Binder design against a DNA/RNA non-specific endonuclease

The target is a DNA/RNA non-specific endonuclease from Pseudomonadota.

Target sequence: MVCSPIVSRGAAGQPLRATATITAAGLGTGTTTNASSRAWARLLGYPTDDAGHIPGKLLGGSGGKDGVFPQLPGINRGLFRDFEGRVAAYVNRAGSADVDIQFVYGNGGTRPTQIIYDVFQYGKNYG

Starting binder: ELLGVLDVPNGQPPPFTYSRRRPDGSLLERMVLYDPREVRLTEAEVRRAFEESVREHAGPERARRVRLRLRRR

In silico complex, binder last:
């Protein structure tokens, strides 16, 4: 089952904030990027960027245009991937976790200058 | 290149799951990542932003338990 994050977006379509529940059943269910989504991410960022997933492919993130953002390849394939590997390990042990990903931009920019990635454990909520 | 890594204690689900202080009880892990091609920050600026982010979410008590690690060339 592919993760279905709730993503708010700016006027150019760039993600501003993404929230999702990551489940153990959803681990490994993400889909790869395609030429269209990679081209779109590079229009928002640099021609050399990866199309990074929101959330990561390992966590069930979609590789289509609705599921990607421009990201420095070294970060995408390094620190960001490693962080999400730890999230997957936690989800595998605990059954689920919630994520809240905030994308910060410079004035007028469409490529993130900062990403704040929070991982939460919530009990069942009534409100 | 400055990179902050924030570690939050894992394995305290019951208090965090039902805490009225959700930021204090719910946060498992936070990554604050600055893209070096977009932003250059001084070490002091990175430290302050990181601490403020953690305090906003986890409160001042837990913020003191978090260790910020910065990479140096």
């Amino acid at each position: 089952m592919v993760c279905s994050p709730i993503v708010s977006r700016g006027a150019a379509g760039q993600p501003l904030r993404a929230t999702a529940t990551i489940t153990a059943a959803g681990l490994g269910t993400g889909t790869t990027t395609n030429a269209s989504s990679r081209a779109w991410a590079r229009l928002l960022g640099y021609p050399t960027d990866d199309a990074g997933h929101i959330p990561g492919k390992l966590l069930g993130g979609s590789g289509g245009k609705d599921g990607v953002f421009p990201q420095l390849p070294g970060i995408n394939r390094g620190l960001f991937r490693d962080f999400e590997g730890r999230v997957a390990a936690y989800v595998n042990r605990a059954g689920s976790a919630d994520v809240d990903i905030q994308f910060v931009y410079g004035n007028g920019g469409t490529r993130p200058t900062q990403i704040i990635y929070d991982v939460f454990q919530y009990g069942k909520n009534y409100g | 290149e400055l990179l902050g890594v924030l570690d939050v204690p894992n394995g305290q689900p019951p208090p965090f799951t039902y805490s009225r202080r959700r930021p204090d009880g719910s946060l498992l892990e936070r990554m604050v990542l600055y893209d070096p091609r977009e932003v250059r920050l001084t070490e002091a600026e990175v430290r302050r932003a990181f601490e403020e982010s953690v305090r906003e979410h986890a409160g001042p008590e837990r913020a003191r338990r978090v260790r910020l690690r910065l990479r140096r060339r």

Nothing here is measured; every structure and outcome is a prediction.

1. M31Y, in the binder's third strand, underperforms the starting design in silico. Neither version can be placed reliably on the target, so contacts cannot explain the difference. The starting design remains the current lead.

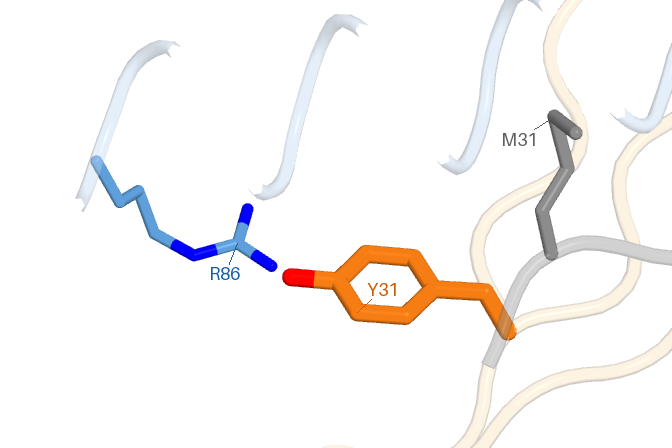
M31Y near target R86, with the old binder overlaid on the new pose, the old side chain gray, the new one orange and target residues blue. Throughout, dashed lines are the polar contacts of just the one model drawn; the description keeps to bonds found in a majority of the models.

2. L3E puts a negative charge in the first strand and performs about as well as the current lead. The binder's placement is still uncertain, so the tie says little about this position. L3 stays.

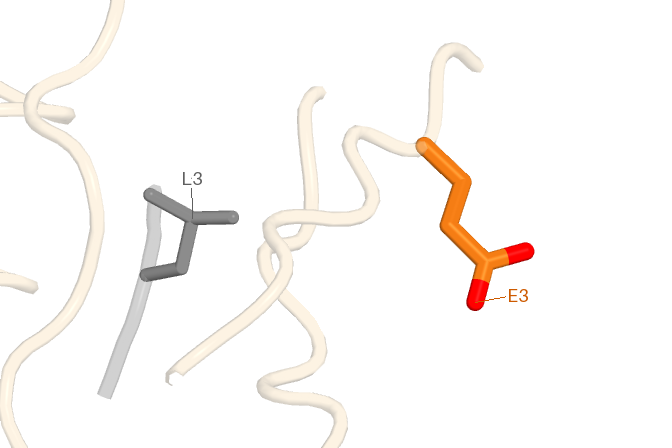
L3E, with the old binder overlaid on the new pose and no target residue near enough to draw.

3. R20F+S26L, in the second and third strands respectively, outperforms the current lead. The binder now has a defined pose, with L26 resting against target Q121 and K124, while F20 makes no consistent contact. The added nonpolar surface may help, but neither mutation can be credited alone. Both are carried forward.

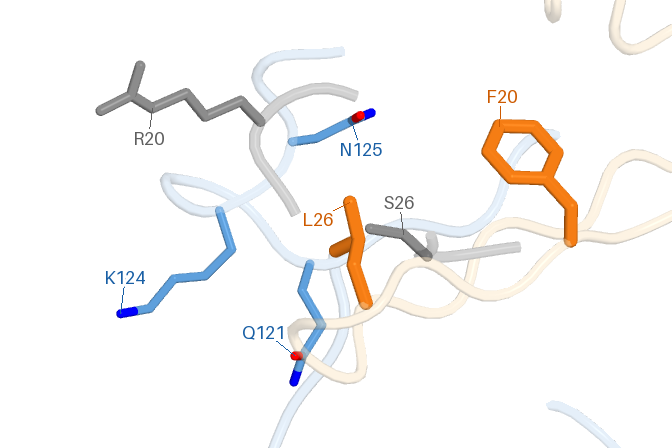
R20F+S26L with target Q121, K124 and N125, the old binder overlaid on the new pose.

4. With E29Y+M31V, both in the third strand, the candidate underperforms and is dropped. In the current lead, E29 lies against target F83 and forms a salt bridge with R86, while binder M31 nestles among target F80, F83 and Y117. Their backbones hydrogen-bond to target V119 and Y117, respectively, as neighboring strands do in a sheet. The candidate has no reliable pose, and either mutation could be responsible.

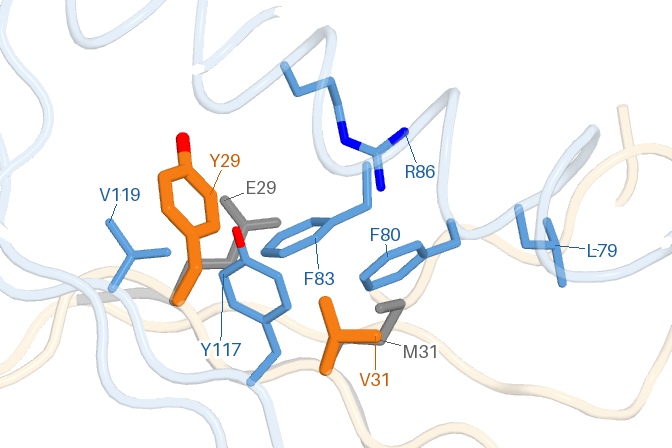
E29Y+M31V among target F80, F83, R86, Y117 and V119.

5. D35W, in the loop after the third strand, underperforms by a wide margin. D35 forms a salt bridge with target R111 and a backbone hydrogen bond with T113; with tryptophan, the binder's placement becomes uncertain. A bulky, neutral ring probably suits this spot less than a small acid does. D35 is retained.

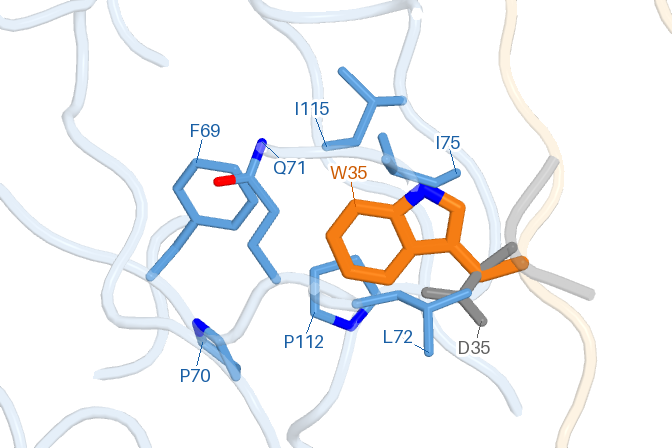
D35W with target L72, I75, P112 and I115.

6. Trimming a third-strand side chain with L33A gives a candidate that underperforms the current lead. The backbone hydrogen bond to target I115 survives, but contact with target I75 disappears. Alanine seems too short to reach that helix residue, and leucine stays.

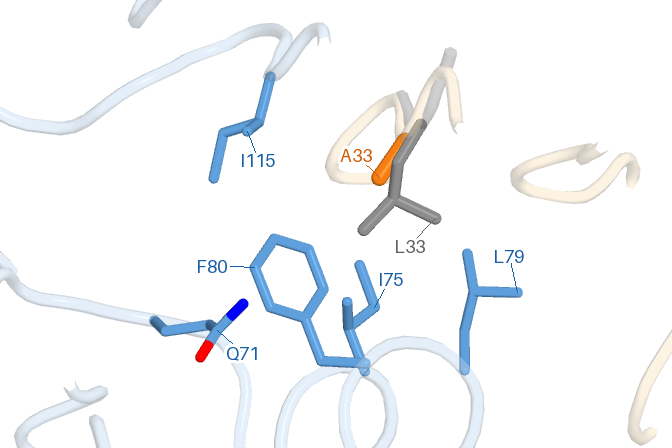
L33A beside target I75, L79, F80 and I115.

7. L33V, at the same position, runs level with the current lead. Valine keeps both the bond to target I115 and the contact with I75, and also meets F80. A modest branched side chain appears sufficient here, but it brings no advantage and is not adopted.

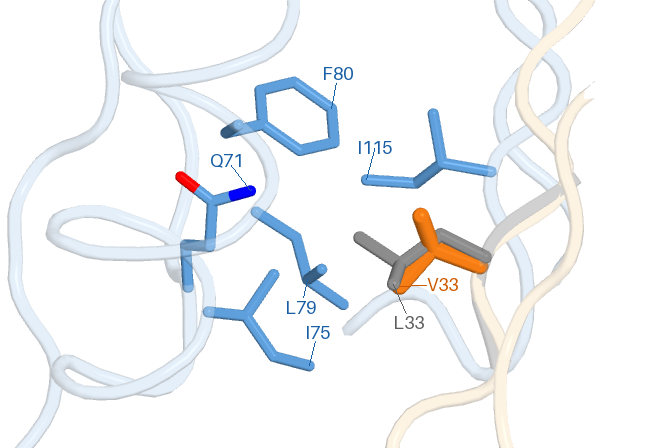
L33V beside target I75, L79, F80 and I115.

8. P15A, in the second strand, greatly outperforms the current lead in silico and is kept. Proline sits against target L79, whereas alanine only grazes it, so local contact does not explain the gain. Elsewhere, binder L27 acquires a backbone hydrogen bond with target Q121. Proline restricts the backbone and lacks an amide hydrogen, so its removal may let the binder's sheet align better with the target.

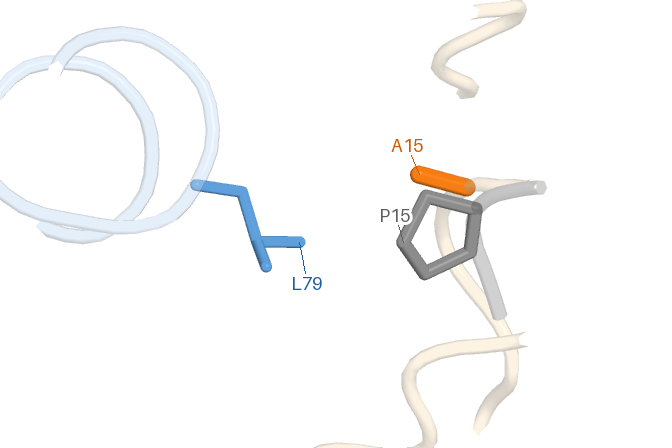
P15A next to target L79.

9. The candidate carrying P9I, in the first strand, outperforms the current lead and replaces it. P9 has no persistent target contact; isoleucine just reaches target L79, and binder A15 now sits more closely against that leucine. Isoleucine favors strands, so the benefit may owe as much to backbone shape as to direct contact.

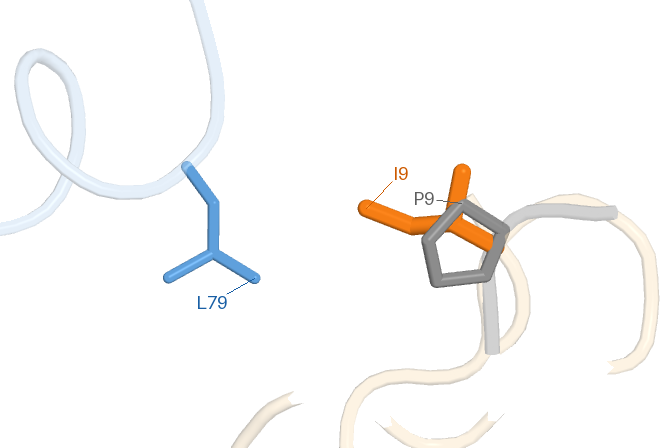
P9I next to target L79.

10. P14V, in the second strand, outperforms the current lead and is carried forward. Both side chains merely brush target L79, leaving the result unexplained by contacts. A plausible inference is that beta-branched valine supports the strand better than proline.

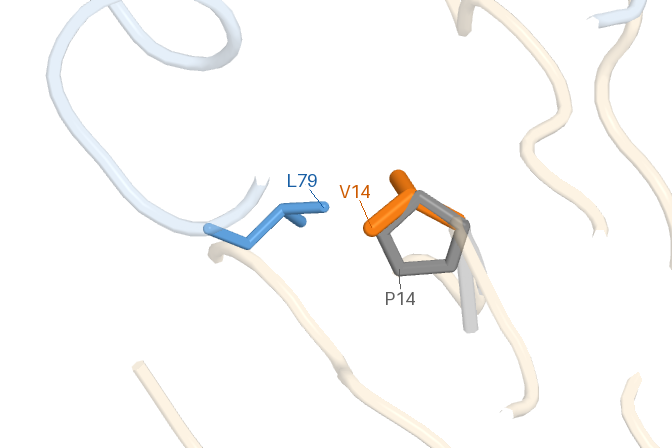
P14V next to target L79.

11. L27F+E38D, in the third strand and the following loop, performs on a par with the current lead. F27 keeps the backbone bond to target Q121, but its side-chain contact moves from Q121 to Y90. Like glutamate, D38 hydrogen-bonds to target Y46 and pairs with R111; it also leans on Y46, while binder D35 takes over its contact with target T113. These exchanges may balance out, and neither mutation is kept.

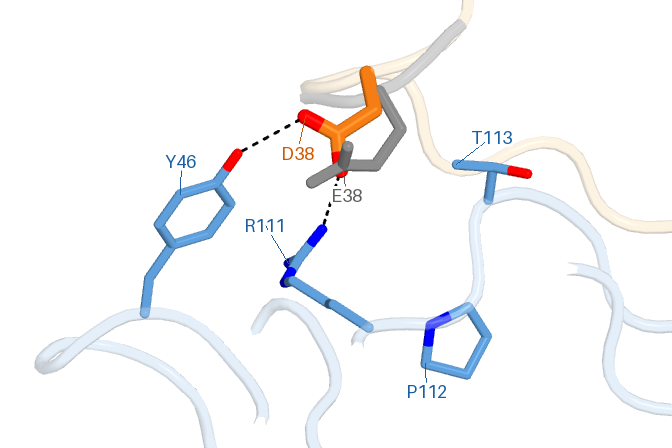
E38D with target Y46, R111, P112 and T113.

12. R30G removes a third-strand side chain and underperforms in silico. Arginine lies across target I116 and D118 and forms a salt bridge with the latter, whereas glycine only skims the surface. Binder Y18 and L28 pick up contacts with target D118, but binder T17 and E29 lose target F83, and E29 loses its salt bridge to R86. Both the missing side chain and glycine's flexibility may contribute. R30 stays.

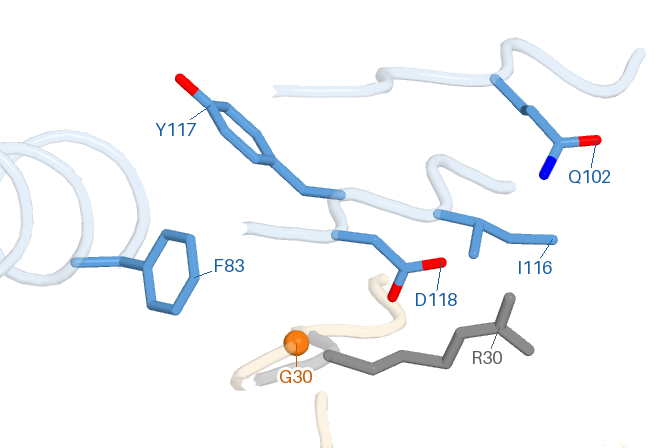
R30G with target F83, I116, Y117 and D118.

13. R30L+R73F, changing the third strand and the binder's last residue, underperforms and is set aside. L30 still touches target D118 but gives up the salt bridge and the contact with I116. Binder R73 meets target L79 and pairs with D82, while F73 finds no lasting partner. Losing positive charges opposite these acids is a likely cost, though each mutation's share is unknown.

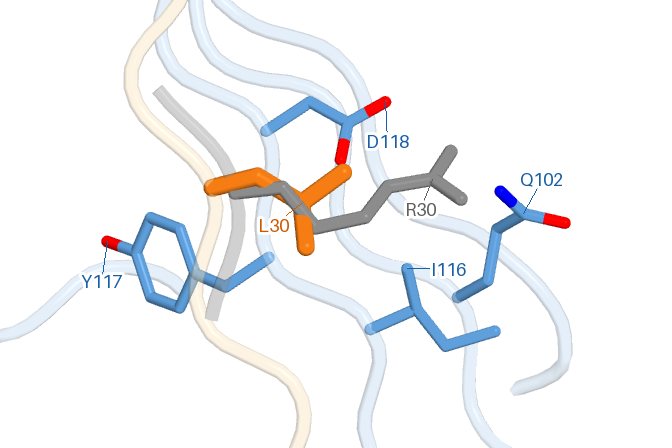
R30L with target Q102, I116, Y117 and D118.

14. Shortening a third-strand acid with E29D makes little difference in silico. Aspartate loses the contact with target F83 and the salt bridge to R86. It keeps the backbone bond to target V119, lies against that residue and hydrogen-bonds to Q121. The salt bridge thus appears replaceable, though the current lead retains E29.

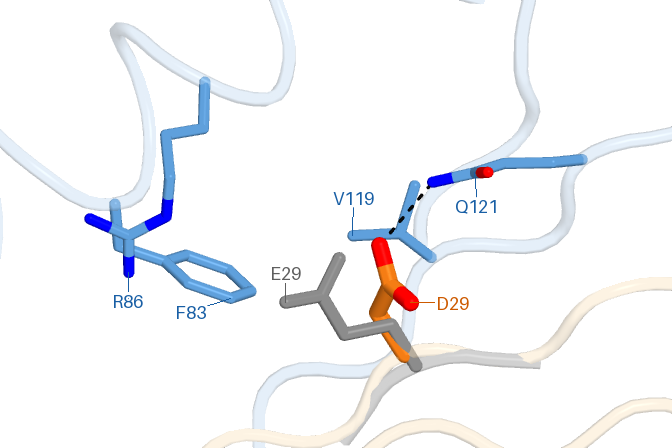
E29D with target F83, R86, V119 and Q121.

15. L33D brings a charge into the third strand and roughly matches the current lead. Leucine now touches target I75, L79 and I115; aspartate instead meets F80 and adds a hydrogen bond to the I115 backbone. Binder M31 and R37 gain contacts, while P36 loses one. Such compensation may explain why aspartate is tolerated where alanine, in an earlier background, is not. L33 stays.

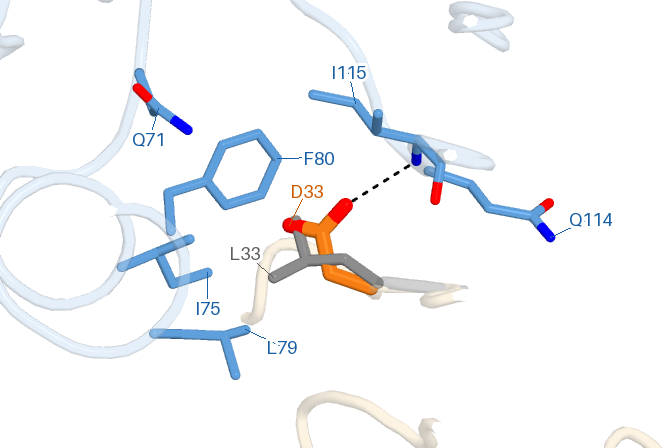
L33D beside target I75, L79, F80 and I115.

16. V32Y, also in the third strand, neither outperforms nor underperforms the current lead. Tyrosine preserves valine's contacts with target Q114 and I116 and adds a hydrogen bond to Q114, while binder L33 loses touch with target L79. An extra hydrogen bond need not improve predicted binding, and valine is retained.

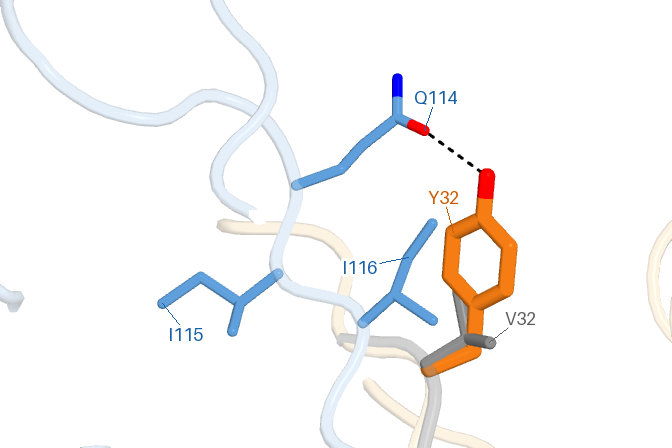
V32Y with target Q114, I115 and I116.

17. The loop mutation E38Y comes out about even with the current lead and is not adopted. Tyrosine keeps the hydrogen bond to target Y46 and trades the R111 salt bridge for broader contact across target Y46, R111, P112 and T113. The ring's surface may make up for the lost charge pair.

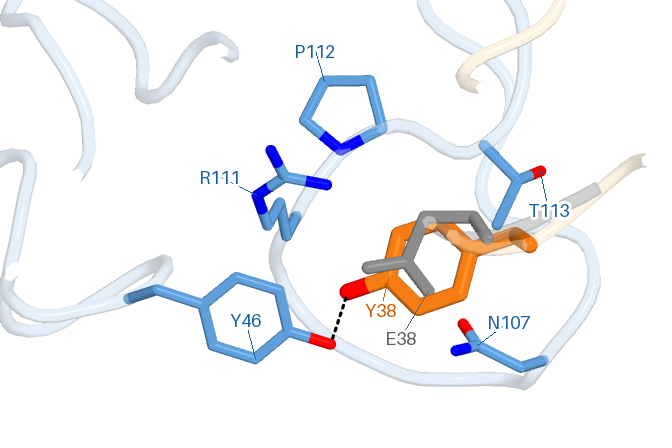
E38Y with target Y46, R111, P112 and T113.

18. For L26F+L27S, early in the third strand, performance is essentially unchanged. F26 keeps leucine's contacts with target F120 and Y122 but not Q121, and S27 retains only the backbone bond to target Q121. Among other shifts, binder G25 gains a backbone bond with target G123. Backbone pairing may matter more here than side-chain identity. Neither mutation is kept.

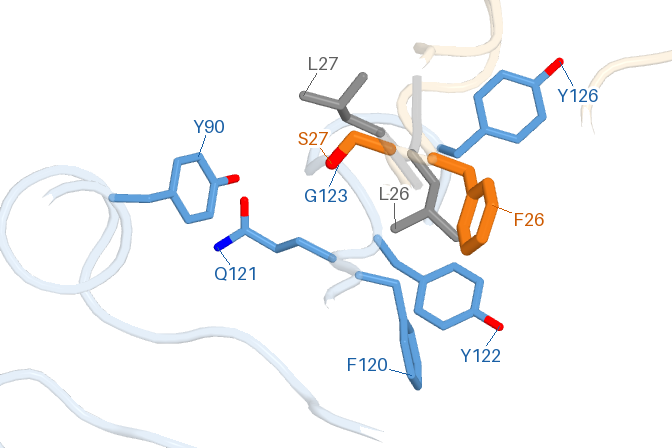
L26F+L27S with target F120, Q121, Y122 and G123.

The best design overall is candidate 10, which carries P9I+P14V+P15A+R20F+S26L. It far outperforms the starting design in silico, and its interface is predicted with confidence.

Final binder: ELLGVLDVINGQPVAFTYSFRRPDGLLLERMVLYDPREVRLTEAEVRRAFEESVREHAGPERARRVRLRLRRR

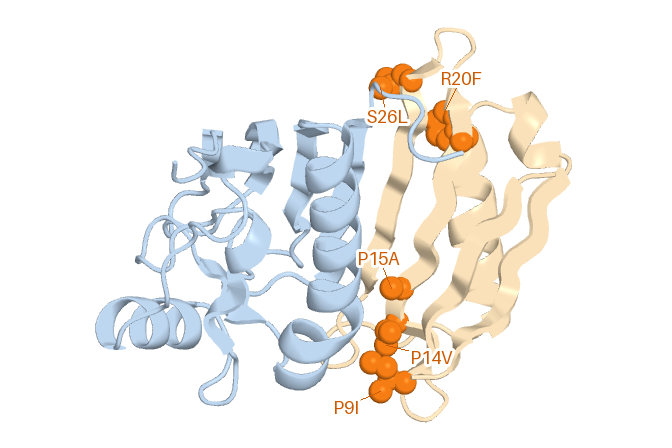
The final complex, with the target pale blue, the binder pale orange and side chains that differ from the start as orange spheres.

The predictions favor a binder whose third strand and following loop extend the target's sheet, with backbone bonds from binder positions 27, 29, 31, 33 and 35 to target Q121, V119, Y117, I115 and T113. Along this edge, they favor methionine at 31 against the target's aromatic F80, F83 and Y117, arginine at 30 opposite target D118, and aspartate at 35 opposite target R111. Nonpolar residues at binder positions 20 and 26, and arginine at 73 facing target D82, have support only from paired mutations.

Other binder positions allow more choice. Position 33 accepts leucine, valine or aspartate, 29 accepts either acid, 32 accepts valine or tyrosine, and 38 accepts an acid or tyrosine that hydrogen-bonds to target Y46. Near target L79, the predictions favor isoleucine, valine and alanine at binder positions 9, 14 and 15. They disfavor proline at those strand positions, along with glycine at 30, alanine at 33, tryptophan at 35 and, without a reliable structure to explain it, tyrosine at 31.